# Nanobody edits against a DUF7079 domain-containing protein

The target was a DUF7079 domain-containing protein from Malaciobacter molluscorum.

Target sequence: MNNDDQLKMWRALSDLFLDTEIEDYIYKYVARTVSECGLSLAEAEEILWYEVYPVLEGNLRIITGVWEGWSDSWLLQNLPAPVRPNSIHGDPSIIKEIKRCWQCVTEAYESQNV

Starting nanobody (numbered sequentially, not by an antibody scheme): QVQLQESGGGLVQAGGSLRLSCAASAADVRRYIMGWYRQAPGKERAAAAAALNDKFTNAADSVKGRFTISRDNAKNTVYLQMNSLKPEDTAVYYCAAADAFDISNMYWGQGTQVTVSS

This is the structural model for those sequences.
């Protein structure tokens, strides 16, 4: 995936974090972007959880001056490899909501190329 | 460039409430983390709360449970609801914004005075 496609995918995935109520056209836009970038849904979900989510969540903590950070044990388990989805750090209610939004994206994706 | 305009500061008695507002001017402020900092007399400026949206927020321990940040992206506005105010909350409150993916550059408002009398 080239740099332009990576930015397109990051921009699209970030929309899942930007509004409290996400309308259906956003899910369709994200799904279309996955296809346009030549990604599988699994590859796009990895970008969501390993790249977009950690950056936004980490930056929010830094700005508030409340840096709980990654634990030493988490860092040792995940350096140099990316975090696996089942070890995602953060507020469980936010993680649950993003998983719900991702399910909506996958449903939109499946309906677009039938 | 992001320009920020605070409003809603003023004088309030201890135990009271204020709501601060910050309007942002930018093409797509939804990609910005927005928040509130405060600087009390003789103290360093410190973060109070920040939000990417109403579901992604964080707040300093000193104000958790009393201050609530919320955000209306349709109006490009962030709010700080300040309840159970104490004299030690007296400070200049600054709105701040940073690109959510690159927080090295922060944009600042001019500040609004909050004074809590006992």
């Amino acid at each position: 995936m080239n740099n332009d496609d990576q930015l397109k995918m990051w921009r699209a995935l970030s929309d899942l974090f930007l509004d409290t109520e996400i309308e259906d056209y956003i899910y369709k836009y994200v799904a279309r972007t996955v296809s346009e970038c030549g990604l599988s849904l699994a590859e796009a979900e990895e970008i969501l959880w390993y790249e977009v989510y950690p950056v936004l969540e980490g930056n929010l903590r830094i700005i508030t001056g409340v840096w709980e950070g990654w634990s030493d044990s988490w860092l040792l388990q995940n350096l140099p490899a990316p975090v696996r989805p089942n070890s995602i750090h953060g507020d469980p209610s936010i993680i649950k909501e993003i998983k719900r939004c991702w399910q909506c994206v996958t449903e939109a994706y499946e309906s677009q190329n039938v | 460039q992001v320009q920020l305009q605070e409003s809603g500061g003023g004088l309030v008695q201890a135990g009271g409430s204020l709501r601060l507002s910050c309007a942002a001017s930018a093409a797509d402020v939804r990609r910005y983390i927005m928040g509130w900092y405060r600087q009390a007399p003789g103290k360093e400026r410190a973060a109070a709360a920040a939000a990417l949206n109403d579901k992604f927020t964080n707040a300093a321990d000193s104000v958790k449970g009393r201050f609530t940040i919320s955000r209306d992206n349709a109006k490009n506005t962030v709010y700080l609801q300040m309840n159970s105010l104490k004299p030690e909350d007296t400070a200049v409150y600054y709105c701040a914004a940073a690109d959510a993916f690159d927080i090295s550059n922060m944009y600042w408002g001019q500040g609004t005075q909050v004074t809590v009398s006992s």

All structures and outcomes below were computed, and none has been tested by experiment.

## Round 1: N53L

N53L, in the binder's CDR2, was predicted to diminish binding relative to the starting design. Neither version could be placed reliably on the target, so no contacts explained the difference. The starting design remained the reference, meaning the best design so far.

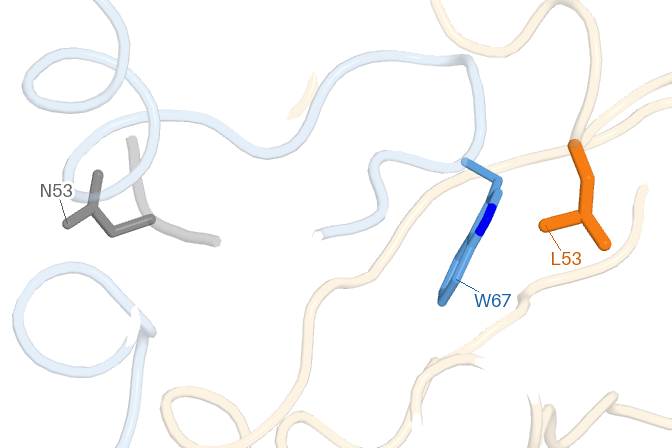
N53L near target W67, with the old binder laid onto the new pose, the old side chain in gray, the new one in orange and target residues in blue. Throughout, dashed lines are the polar contacts of just the one model drawn; the text follows the consensus of the predictions, so the two can differ.

## Round 2: F56W

With F56W in CDR2, computed binding went up. The phenylalanine version had no dependable pose, whereas the tryptophan lay against target F17, Y53, L56, E57, L60 and I94. Its larger ring system probably covered this mostly nonpolar patch well enough to anchor the binder. This variant became the reference.

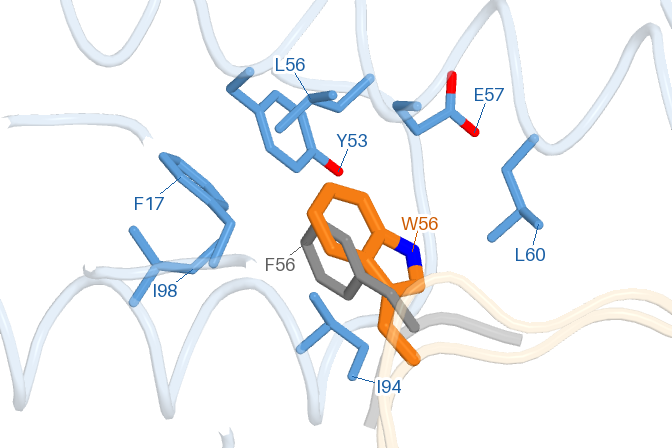
F56W with target F17, Y53, L56, E57, L60, I94 and I98.

## Round 3: K55G

K55G, also in CDR2, was expected to hurt binding severely. The lysine had rested against target T20, and with glycine the binder's position became uncertain. Losing the side chain, or loosening the backbone beside binder W56, may have been responsible. Lysine was retained.

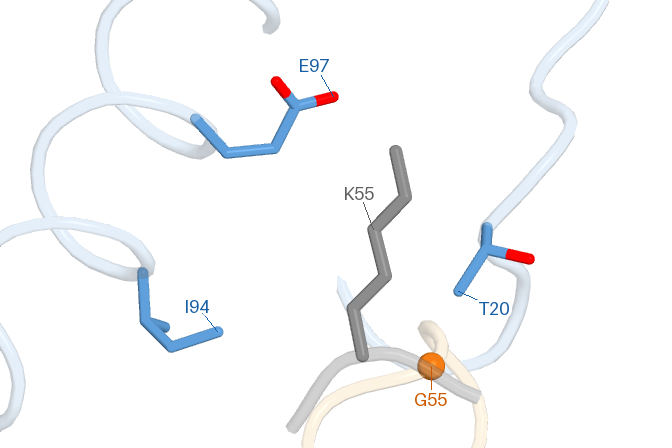
K55G laid onto the earlier pose, with target T20, I94 and E97.

## Round 4: K55Y

Computed binding fell sharply with K55Y. A bulky ring replaced the lysine that had touched target T20, and again no reliable pose emerged. Bulk alone thus seemed no substitute for lysine's flexibility or positive charge, and the reference stood.

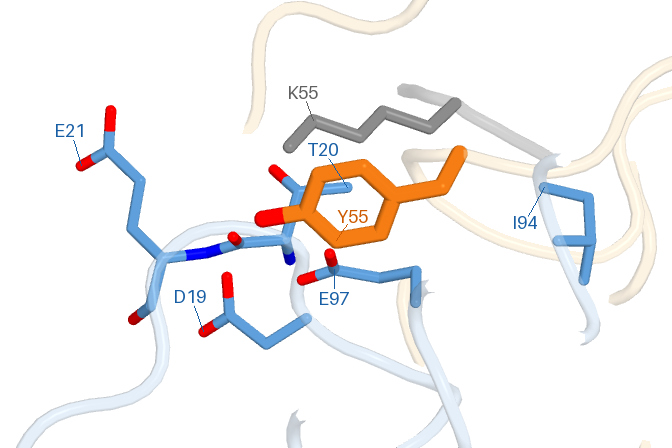
K55Y laid onto the earlier pose, with target D19, T20, E21, I94 and E97.

## Round 5: L52T

The CDR2 edit L52T was predicted to be very harmful. The leucine had contacted target F17 and L56, while the threonine variant could not be placed with confidence. A shorter, more polar side chain probably served these hydrophobic partners poorly. The edit was dropped.

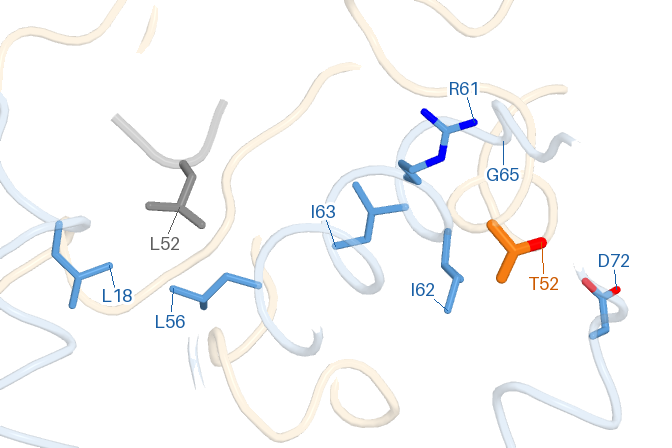
L52T laid onto the earlier pose, with target residues including L18, L56, I62 and I63.

## Round 6: D54R

D54R in CDR2 was predicted to diminish binding greatly. The aspartate had sat against target T20 and hydrogen-bonded to it, but arginine left the pose unresolved. The site may suit a short polar group better than a long, positively charged one. The reference was unchanged.

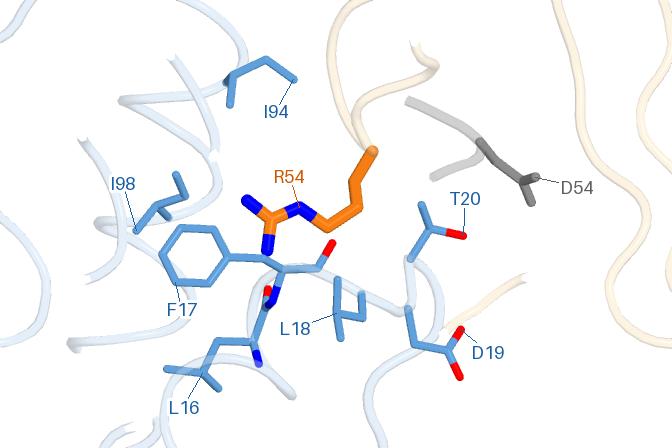
D54R laid onto the earlier pose, with target residues including F17, L18, D19 and T20.

## Round 7: W56F and D102S

W56F in CDR2, combined with D102S in CDR3, was expected to hurt. The tryptophan had covered the patch around target F17 and L60, while the aspartate had only grazed target N59. The variant lacked a trustworthy pose. Round 2 made the smaller ring the likelier cause, although D102S was not tested alone. Neither edit was kept.

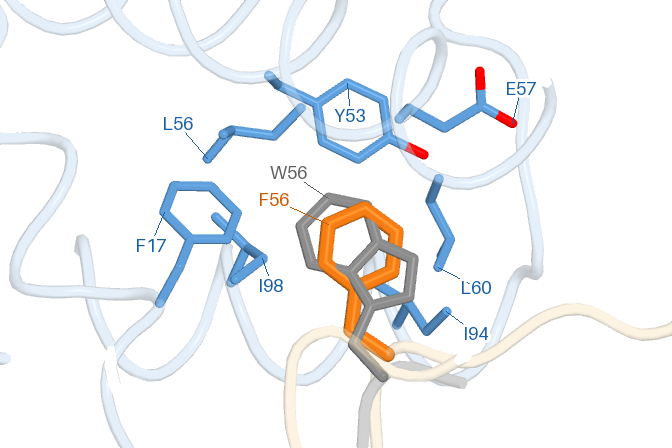
W56F with target F17, Y53, L56, E57, L60, I94 and I98.

## Round 8: N58I

N58I in CDR2 was predicted to boost binding. The asparagine had touched target L60 and T64, hydrogen-bonding to the latter. Isoleucine gave up that bond and lay against target L60, R61 and V66, which suggested that nonpolar contact was worth more here. Elsewhere, binder K64 gained a salt bridge with target E68, and binder L52 lost contact with target F17. The edit was carried forward.

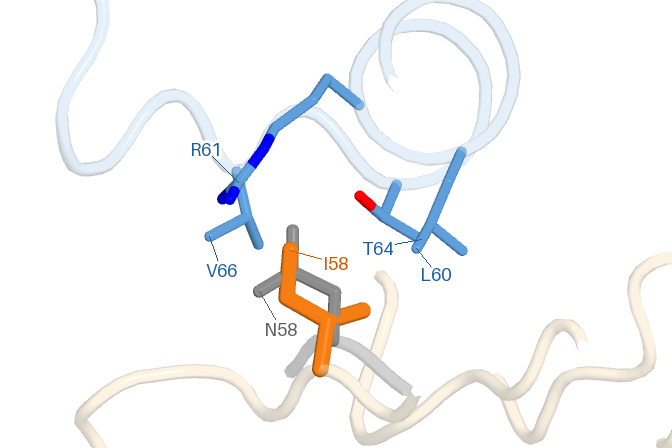
N58I with target L60, R61, T64 and V66.

## Round 9: I33E

Computed binding dropped steeply with I33E in CDR1. The isoleucine had nestled against target N59, L60 and I63, and the glutamate variant had no well-defined pose. Burying a charge against this largely hydrophobic surface would probably be costly. Isoleucine stayed.

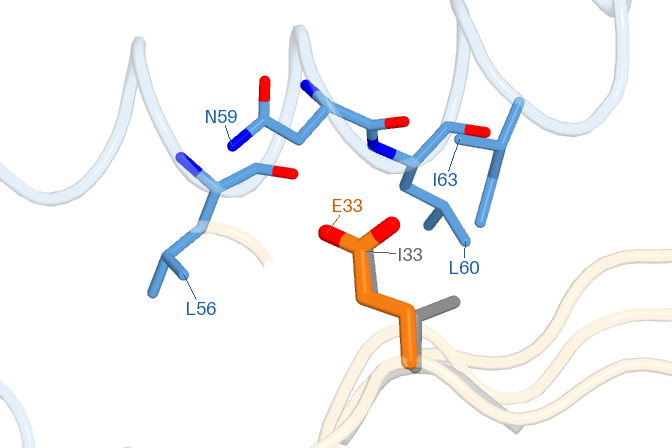
I33E laid onto the earlier pose, with target L56, N59, L60 and I63.

## Round 10: K55E

K55E in CDR2 was predicted to be strongly harmful. In the reference, the lysine only brushed target I94, too little to explain why the glutamate variant could not be placed reliably. Loss of the positive charge near acidic target residues such as E97 was a possible cause, and one shared with K55G and K55Y. The edit was discarded.

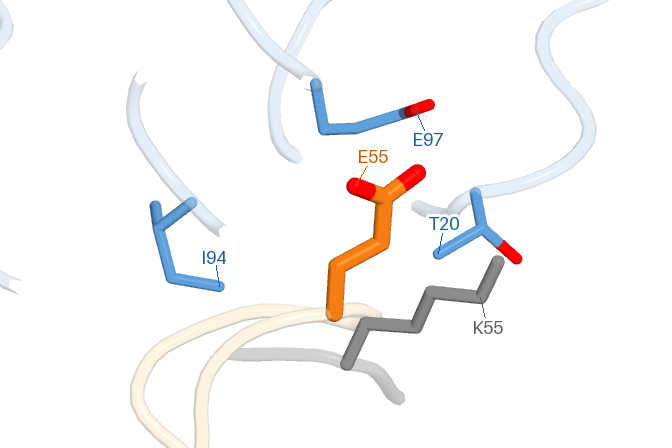
K55E laid onto the earlier pose, with target T20, I94 and E97.

## Round 11: N53S and D54S

The CDR2 pair N53S and D54S was predicted to be helpful. Binder N53 had hydrogen-bonded to the backbone of target F17, whereas S53 only skimmed target F17, L18 and D19. Position 54 exchanged contact with target T20 for hydrogen bonds to target D19, including one through its own backbone. Binder L52 also regained contact with target F17.

Small neutral residues may have let CDR2 settle against this acidic target loop, but neither edit could be credited alone. Both entered the reference.

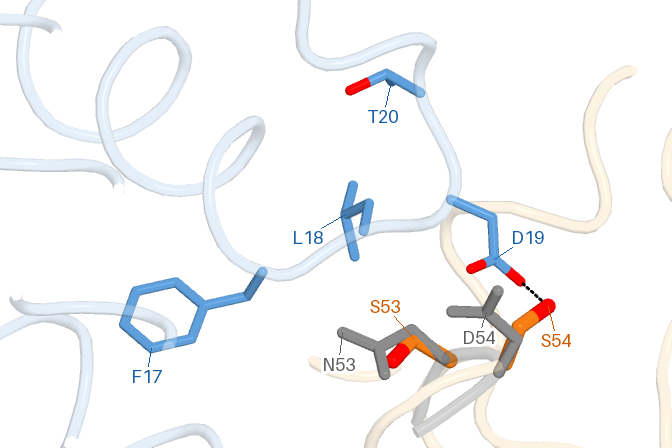
N53S and D54S with target F17, L18, D19 and T20.

## Round 12: S53D

S53D in CDR2 was expected to hurt considerably. The aspartate pressed against target F17 and L18, which the serine had touched only lightly, and binder S54 lost its backbone hydrogen bond to target D19. A negative charge beside D19 and these nonpolar residues plausibly disturbed the fit. Serine was kept.

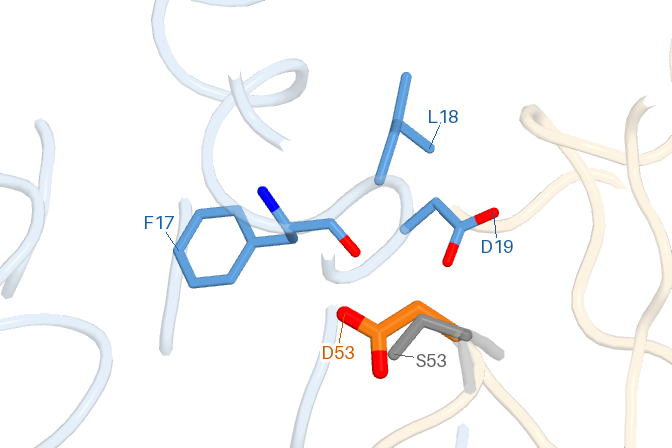
S53D with target F17, L18 and D19.

## Round 13: W56F and A100T

Computed binding went down when W56F in CDR2 was paired with A100T in CDR3. The phenylalanine kept target F17 and I94 and reached E97 and I98, but lost the tryptophan's contacts with Y53, L56, E57 and L60. The threonine preserved alanine's backbone hydrogen bond to target N59.

Binder K55 gained a salt bridge with target E23, while binder F101 lost contact with target V52. The smaller ring was again the likelier cause, though the edits were not separated. Both were dropped.

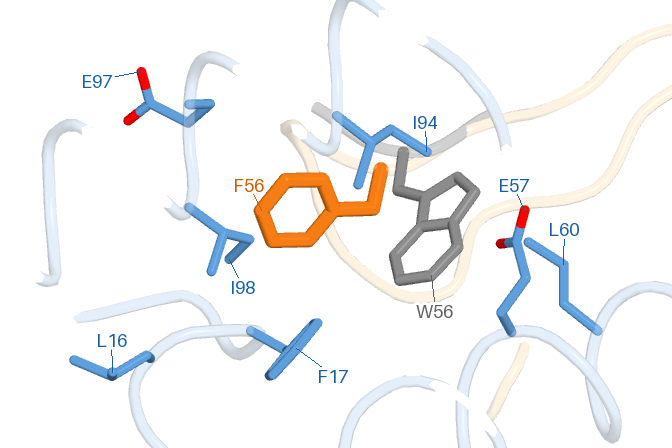
W56F with target residues including F17, E57, L60, I94, E97 and I98.

## Round 14: A100I

A100I in CDR3 was expected to help. Isoleucine retained the backbone hydrogen bond to target N59 and added contacts with target L18 and L56, probably filling hydrophobic space beyond alanine's reach. Although binder L52 lost contact with target F17, this variant became the reference.

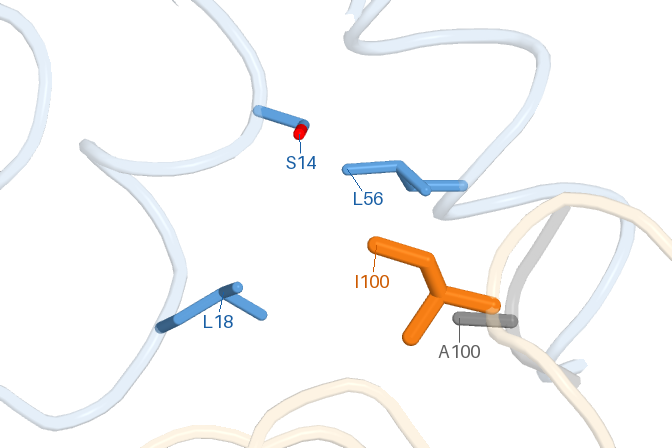
A100I with target S14, L18 and L56.

## Round 15: I58G and F101S

Together, I58G in CDR2 and F101S in CDR3 were predicted to diminish binding sharply. The isoleucine had contacted target L60, R61, T64 and V66, and the phenylalanine had lain against target W10, S14, V52, V55 and L56. Without them, no credible pose remained. Lost hydrophobic contact was the likely reason, but each edit's share was unknown. Neither was adopted.

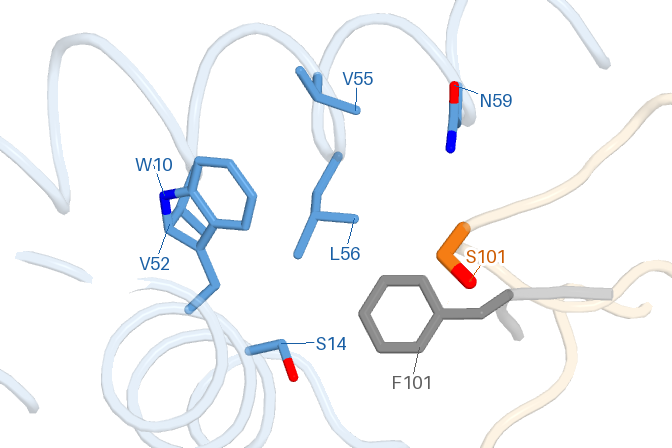
F101S with target W10, S14, V52, V55, L56 and N59.

## Round 16: L52V

With L52V in CDR2, computed binding went far down. The leucine had touched target L56, and the valine variant could not be positioned reliably. Valine is nonpolar but, like threonine, is shorter than leucine and branches next to the backbone, so reach or shape probably mattered more than polarity. Leucine was retained.

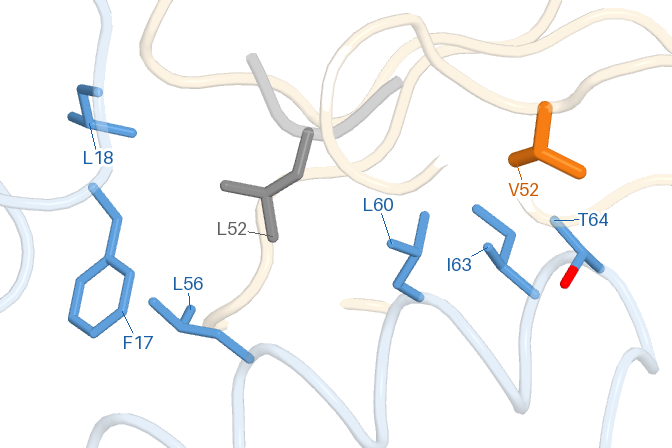
L52V laid onto the earlier pose, with target residues including F17, L18, L56 and L60.

## Final design

The best design came from round 14 and carried N53S, D54S, F56W, N58I and A100I. Its computed binding was far above that of the starting design, and its interface was predicted with confidence.

Final sequence: QVQLQESGGGLVQAGGSLRLSCAASAADVRRYIMGWYRQAPGKERAAAAAALSSKWTIAADSVKGRFTISRDNAKNTVYLQMNSLKPEDTAVYYCAAADIFDISNMYWGQGTQVTVSS

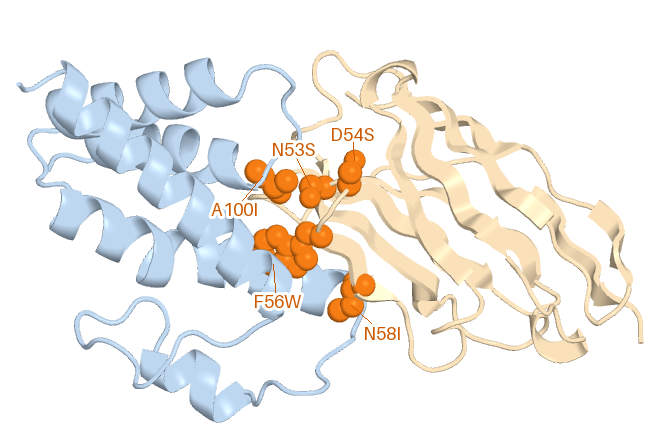
The final complex, with the target in pale blue, the binder in pale orange and side chains that differ from the start as orange spheres.

## What the predictions favored

The predictions favored broad hydrophobic coverage of the target's helical surface around L56 and L60. On the binder, this meant tryptophan at 56, leucine at 52 and isoleucine at 33, 58 and 100. Binder F101 extended the coverage toward target W10, though it was never edited alone.

At the polar edge, the serine pair at binder 53 and 54 was favored, with S54 hydrogen-bonding to target D19. Lysine was preferred at binder 55 and formed a salt bridge with target E97 in the final model. Binder R31 also paired with target D15, but its importance was untested.

The changes to avoid on the binder were smaller side chains at the hydrophobic anchors, negative charge at 33, 53 or 55, glycine or tyrosine at 55, and arginine at 54.